Substitutions in a nanobody against a helix-turn-helix domain

The target was a helix-turn-helix domain from Pseudomonadota.

Target sequence: MIAGREVISSIEALMQARTLYRDANLTLGRLARRAGIPARQISGAINRTTGKNVSQYVNEFRIAEACQLLQSTDKPVAAIMFEAGFQTKSNFNREFRRVTGLSPVEWRQQKSGAA

Starting nanobody, numbered sequentially along the chain: QVQLQESGGGLVQAGGSLRLSCAASGNILIFLAMGWYRQAPGKERELVASITIRGRTNYADSVKGRFTISRDNAKNTVYLQMNSLKPEDTAVYYCAASNYLGGLSPDYLGGFGAYWGQGTQVTVSS

A model of the two together, with the target as the first chain:
Amino acid sequence: MIAGREVISSIEALMQARTLYRDANLTLGRLARRAGIPARQISGAINRTTGKNVSQYVNEFRIAEACQLLQSTDKPVAAIMFEAGFQTKSNFNREFRRVTGLSPVEWRQQKSGAA
Amino acid sequence: QVQLQESGGGLVQAGGSLRLSCAASGNILIFLAMGWYRQAPGKERELVASITIRGRTNYADSVKGRFTISRDNAKNTVYLQMNSLKPEDTAVYYCAASNYLGGLSPDYLGGFGAYWGQGTQVTVSS
Repeated sequence: MIAGREVISSIEALMQARTLYRDANLTLGRLARRAGIPARQISGAINRTTGKNVSQYVNEFRIAEACQLLQSTDKPVAAIMFEAGFQTKSNFNREFRRVTGLSPVEWRQQKSGAA
Repeated sequence: QVQLQESGGGLVQAGGSLRLSCAASGNILIFLAMGWYRQAPGKERELVASITIRGRTNYADSVKGRFTISRDNAKNTVYLQMNSLKPEDTAVYYCAASNYLGGLSPDYLGGFGAYWGQGTQVTVSS
């Protein structure tokens, strides 16, 4: 019926634990088992709701944490990248710019954020 | 636990202005989208305005040119400047926040999985 909305709510509730998105090896299959929801329903709901694939959706939580750590700590960017669940600098930098419009260094240099 | 706290509502005469604020507290990620919905008695909730972490905004047609949304990413706070208020703007205004960029848009009623404030009443008298 309105299964897509319930699916998104369930996935967001799991992401509040943060340990799921911090796992660089998280797969759609593992997410489905944790949520108790078939993988196709998860990917379909995410695509219909956000226009994104599952990887991009998960990476948005990772980037939100990276943004927080960049502002609140002096940790090196590479350390923050790994803590947030990324394995490569190229993927992290691409996703960071997709989500924020800035590089991680530019983000850290900002005092008040956007517009 | 994440909590959203609205402030700035009240009673104002038509043509007047109000500024709403919403601050997040608790165990917080920076929200990728924040925004304002409103609901008048007997009507469906509607998106009034949203703003993403990138600064991209969206407004309901009924408020374009009169309302301005802004956010302070460092404080995880969103603001709604409401000018040229009309009696039809009377509603409970709800702050909403989401952990993904598309979480608050006119195409998605209710912003499932979003965090919500308790609402603040705005009343515009003629």

Every structure and binding effect described here is a computed prediction, and none was measured.

The binder bearing Leu101 to Ser, in CDR3, was predicted to engage the target less tightly than the starting design. Serine kept leucine's backbone hydrogen bond to target Glu60 and added hydrogen bonds to target Lys52 and Glu60, but lost the packing against target Val99. Exposed hydrogen bonds compete with water, so they may have been poor compensation for a nonpolar contact.

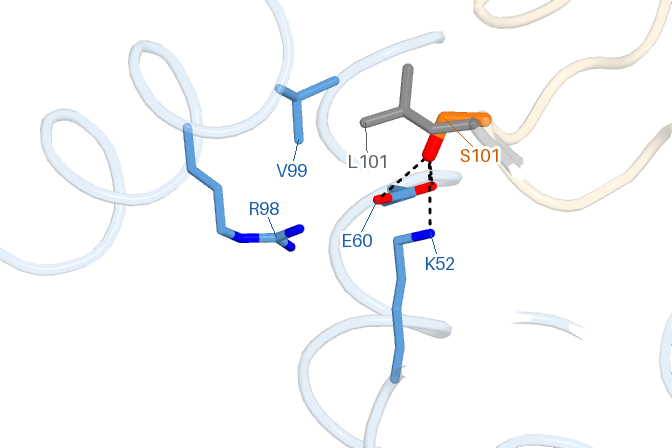
Leu101 to Ser near target Lys52, Glu60 and Val99, with the old side chain gray, the new one orange and target residues blue. In every panel, a dashed line is a polar contact in that particular model; the discussion ignores those that don't recur across predictions.

The sequence containing Tyr115 to Asn, in CDR3, was predicted to bind far more loosely. Tyrosine had hydrogen-bonded to target Gln16. The shorter asparagine might lack the reach or the ring's support for the loop, but the variant could not be placed reliably on the target.

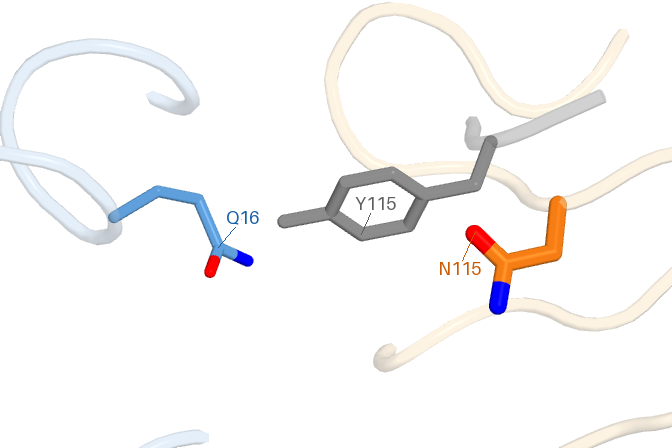
Tyr115 to Asn beside target Gln16.

Gly113 to Lys, also in CDR3, was classed as reducing predicted affinity. Glycine had only grazed target Glu12, and although lysine could in principle pair with that acid, no dependable binding arrangement emerged. The loop may need glycine's backbone freedom here.

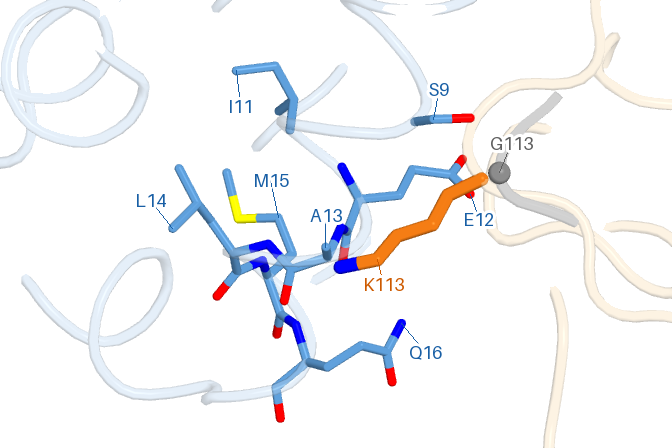
Gly113 to Lys, overlaid on the earlier pose, near target Ser9, Glu12 and Gln16.

In the predictions, Tyr100 to Val appeared to boost binding. This CDR3 tyrosine had lain against target Thr49, Thr50 and Tyr57. Valine kept only Tyr57, while binder Tyr108 took up the contact with Thr50, suggesting that the smaller side chain let the loop settle differently. This became the working design.

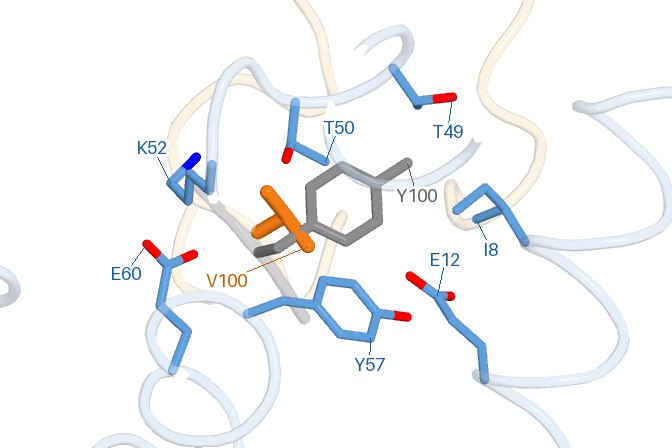
Tyr100 to Val among target Thr49, Thr50 and Tyr57.

With the working design as the baseline, Leu29 to Arg, Val100 to Glu, Tyr108 to Met and Phe112 to Glu together lowered predicted affinity sharply. Leu29, in CDR1, had rested on target Ala64 and Glu65, Val100 on target Tyr57, and Tyr108 on target Thr49 and Thr50. Charging nonpolar contact positions was plausibly costly, but without a trustworthy pose no single substitution could be blamed.

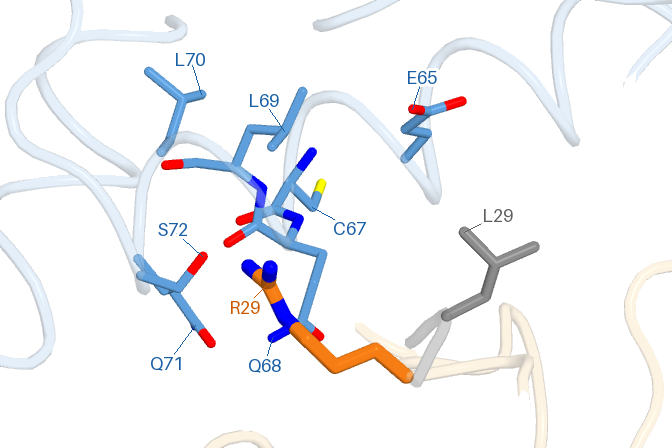
Leu29 to Arg, overlaid on the earlier pose, near target Glu65, Gln68 and Gln71.

The binder bearing Ile30 to Leu, Tyr108 to His, Gly110 to Gln and Tyr115 to Arg was predicted to engage far less tightly. In CDR1, Leu30 kept isoleucine's contact with target Gln68 but lost target Cys67 and Trp107. His108 traded packing on target Thr49 and Thr50 for a hydrogen bond to the Thr49 backbone. Gln110 found no stable partner, and Arg115 merely brushed target Gln16, as Tyr115 now did. The lost packing may have mattered.

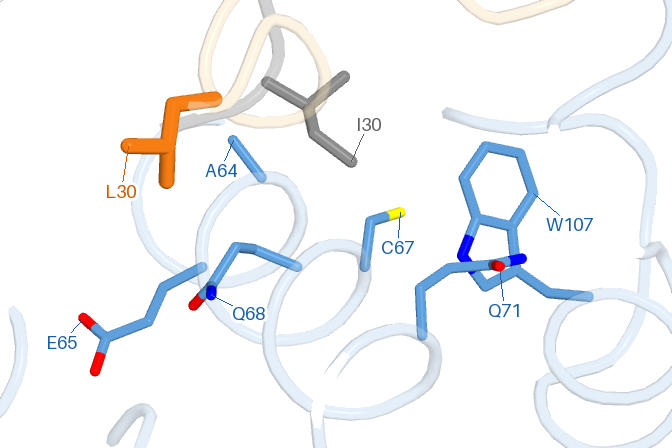
Ile30 to Leu near target Cys67, Gln68 and Trp107.

The sequence containing Asp107 to Tyr, in CDR3, was predicted to bind more loosely. Neither side chain held a lasting contact with the target, but neighbouring binder Tyr108 lost its packing on target Thr50. The effect was presumably indirect, through the shape of the loop.

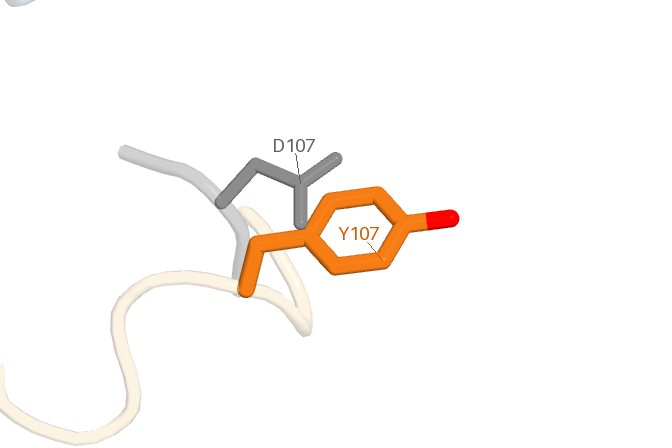
Asp107 to Tyr, with no target residue close enough to draw.

The CDR3 pair Asn99 to Arg and Phe112 to Val was classed as enhancing predicted affinity. Arg99 kept asparagine's packing on target Phe61 and added a hydrogen bond to target Tyr21, a natural combination for a long side chain with a polar tip. Val112 nestled against target Arg5 and Ile8, whereas phenylalanine had no persistent contact in the working design. Either could have contributed, and both were carried forward.

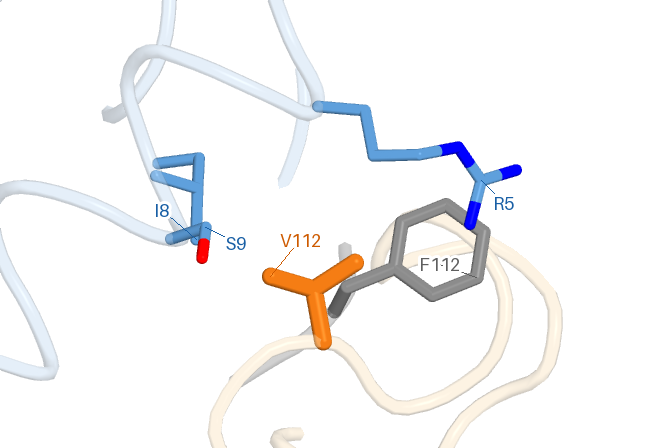
Phe112 to Val beside target Arg5, Ile8 and Ser9.

Ile53 to Lys, Arg99 to Leu, Leu109 to Gly and Gly113 to His appeared to compromise predicted binding severely. Ile53, in CDR2, had sat against target Cys67, Val99 and Trp107, a nonpolar patch that would poorly suit a charge. Leu99 could not repeat arginine's hydrogen bond, and Gly109 lacked the side chain that had met target Arg5 and Thr49. No reliable complex was modelled, so these remained suspicions.

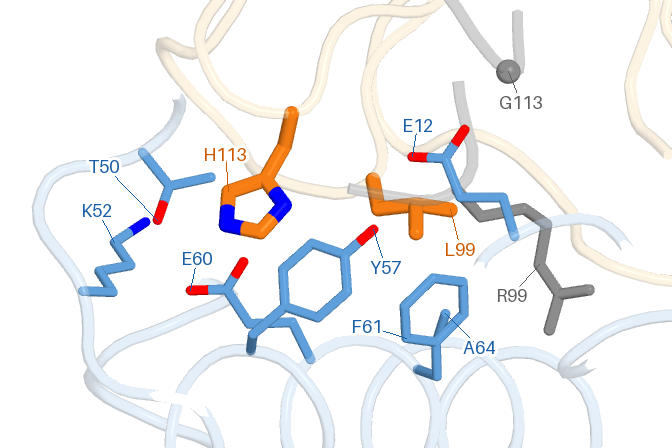
Arg99 to Leu and Gly113 to His near target Glu12, Tyr57 and Phe61.

Relative to the working design, Asn27 to Phe, Leu29 to Val, Leu101 to Lys and Asp107 to Ile greatly lowered predicted affinity. Asn27 had touched target Gln68, and Leu29 had by now moved onto target Gln68, Gln71 and Trp107. The variant's placement was uncertain, although the result fitted the idea that target Val99 prefers a nonpolar partner at binder position 101.

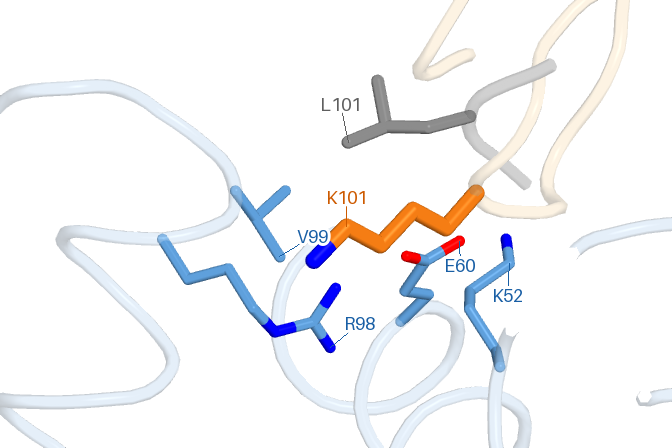
Leu101 to Lys, overlaid on the earlier pose, near target Lys52, Glu60 and Val99.

The binder bearing Asp107 to Tyr, now tried in the updated working design, was predicted to engage much less tightly. Again neither residue made a steady target contact, and again binder Tyr108 let go of target Thr50. The repeat strengthened the inference that Asp107 helps position its neighbour.

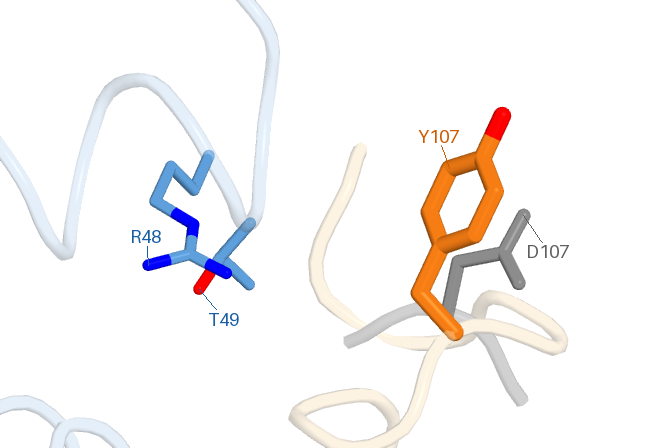
Asp107 to Tyr near target Arg48 and Thr49.

The sequence containing Leu29 to Gly, Phe31 to Leu, Asp107 to Glu and Gly113 to Ala was predicted to bind far more loosely, with no convincing pose. Glycine removed the side chain that had met target Gln68, Gln71 and Trp107. The other positions had made little or no contact, so any harm from them may have come through loop shape.

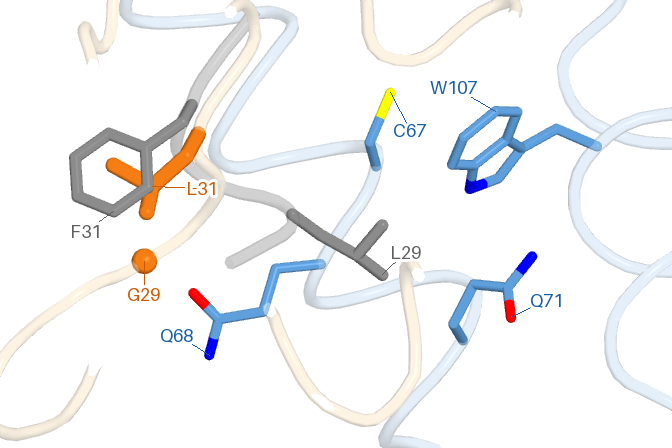
Leu29 to Gly and Phe31 to Leu, overlaid on the earlier pose, near target Gln68, Gln71 and Trp107.

Ile53 to Arg, Arg54 to Lys, Tyr108 to His and Val112 to Ile were jointly classed as strongly reducing predicted affinity. Arg54 had leaned on target Val99 and Thr100, and all the replaced residues had supplied packing. A charge facing the nonpolar patch around target Trp107 was again a plausible problem, but the complex was too uncertain to confirm it.

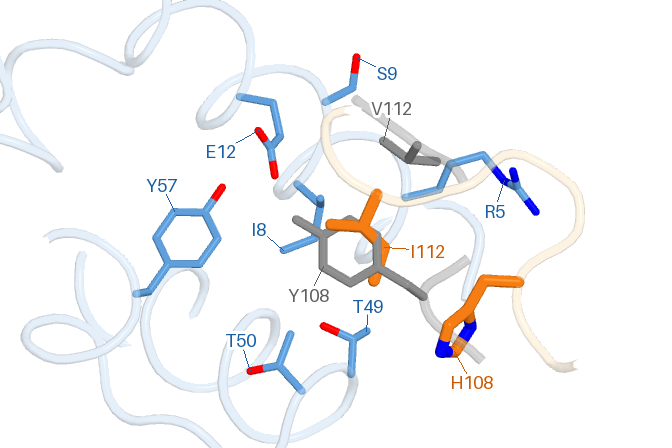
Tyr108 to His and Val112 to Ile, overlaid on the earlier pose, near target Arg5, Ile8, Thr49 and Thr50.

In the predictions, Asn27 to Leu with Gly113 to His appeared to compromise binding badly. The binder shifted, taking position 27 from target Gln68 to target Glu12, Met15, Gln16 and Phe61, while His113 only skimmed target Thr49. Binder Leu29 left target Gln68 and Trp107, and binder Leu32 left target Glu60. The new contacts apparently did not repay those given up.

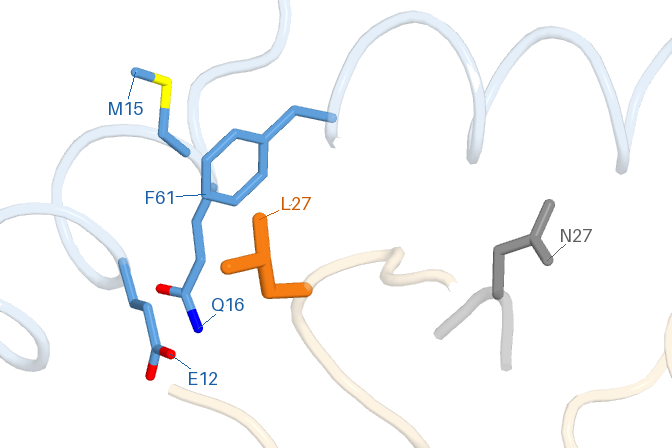
Asn27 to Leu, with the old binder overlaid on the new pose, near target Glu12, Met15, Gln16 and Phe61.

Against the working design, Ile30 to Gly, Arg54 to Asn, Arg56 to Ser and Gly102 to Ser raised predicted affinity. The substituted residues themselves explained little. Position 30 still grazed target Ala64 and Gln68, Asn54 kept target Thr100 but lost Val99, Ser56 held no contact, and Ser102 brushed target Thr50 and Lys52.

Elsewhere, binder Leu29 left target Gln68 and Trp107 and formed a backbone-to-backbone hydrogen bond with target Glu65. Binder Ile28 replaced Asn27 against Gln68, and framework Asn73 met target Trp107. Glycine may have let CDR1 rearrange, though this design could not isolate its role. All four substitutions were carried forward.

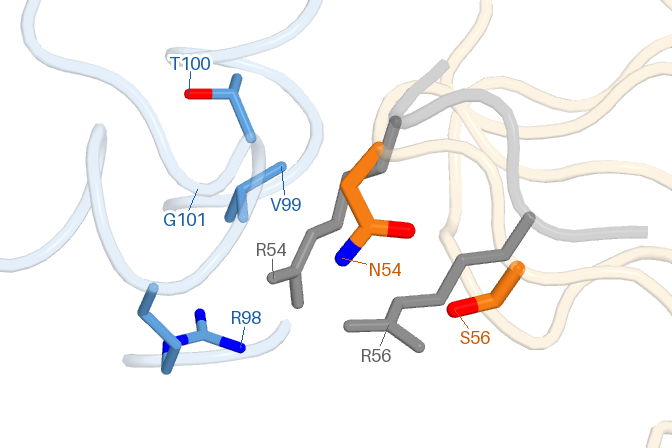
Arg54 to Asn and Arg56 to Ser near target Arg98, Val99 and Thr100.

The binder bearing Gly30 to Leu was predicted to engage less tightly. Leucine packed on target Gln68, but the recently gained contacts of binder Ile28, Leu29 and Asn73 disappeared as Leu29 returned to target Gln68 and Gln71. This supported the idea that glycine permits a more favorable CDR1 backbone.

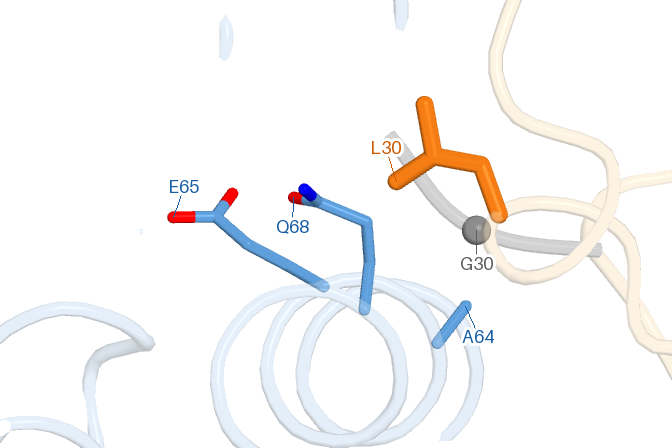
Gly30 to Leu near target Ala64, Glu65 and Gln68.

The sequence containing Asn27 to Gly, Gly30 to Asn, Ser102 to Tyr and Gly113 to Gln was predicted to bind far more loosely. Asn30 gained packing on target Ala64 and Gln113 on target Glu12, while Gly27 and Tyr102 offered little. However, binder Ile28 and Asn76 lost target Gln68, and binder Leu29 lost its backbone bond to target Glu65. CDR1 again seemed to have been disturbed.

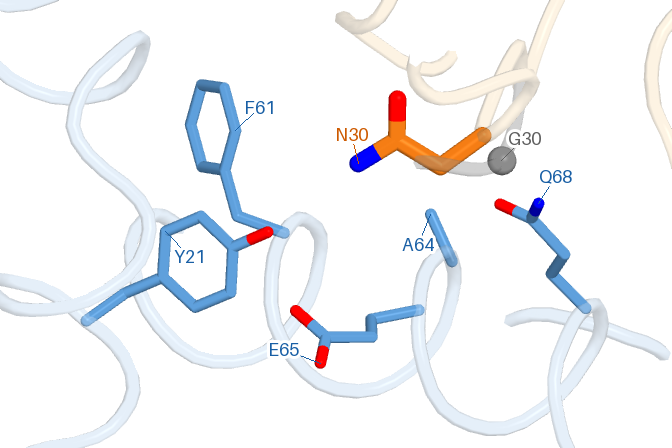
Gly30 to Asn near target Ala64, Glu65 and Gln68.

The best design overall combined Ile30 to Gly, Arg54 to Asn, Arg56 to Ser, Asn99 to Arg, Tyr100 to Val, Gly102 to Ser and Phe112 to Val. It was predicted to bind far better than the starting nanobody, with a confidently modelled interface.

Final sequence: QVQLQESGGGLVQAGGSLRLSCAASGNILGFLAMGWYRQAPGKERELVASITINGSTNYADSVKGRFTISRDNAKNTVYLQMNSLKPEDTAVYYCAASRVLSGLSPDYLGGVGAYWGQGTQVTVSS

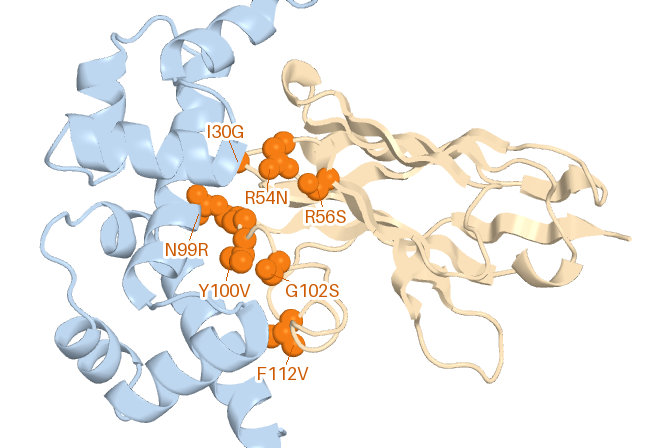
The final complex, with the target pale blue, the binder pale orange and side chains that differ from the start as orange spheres.

For this target, the predictions favored nonpolar side chains on a largely helical surface. Binder Leu32, Ile53 and Leu101 surrounded target Val99, with Ile53 also covering target Cys67 and Trp107. A compact valine suited binder position 100, against target Tyr57 and Phe61, and binder Leu109 and Val112 covered target Arg5 and Ile8. Polar groups fitted where they accompanied packing: binder Arg99 hydrogen-bonded to target Tyr21 and the Phe61 backbone, and binder Tyr108 to target Glu12 and Tyr57. In CDR1, glycine at position 30 was favored, probably because it let Ile28 meet target Gln68 and the Leu29 backbone bond to target Glu65.

The predictions also favored keeping binder Asp107, Gly113 and Tyr115, despite their sparse contacts. They argued against a small polar residue at binder position 101, added bulk at 30 and, less certainly, a charge at 53, and against gaining a local contact at the expense of a whole loop's fit.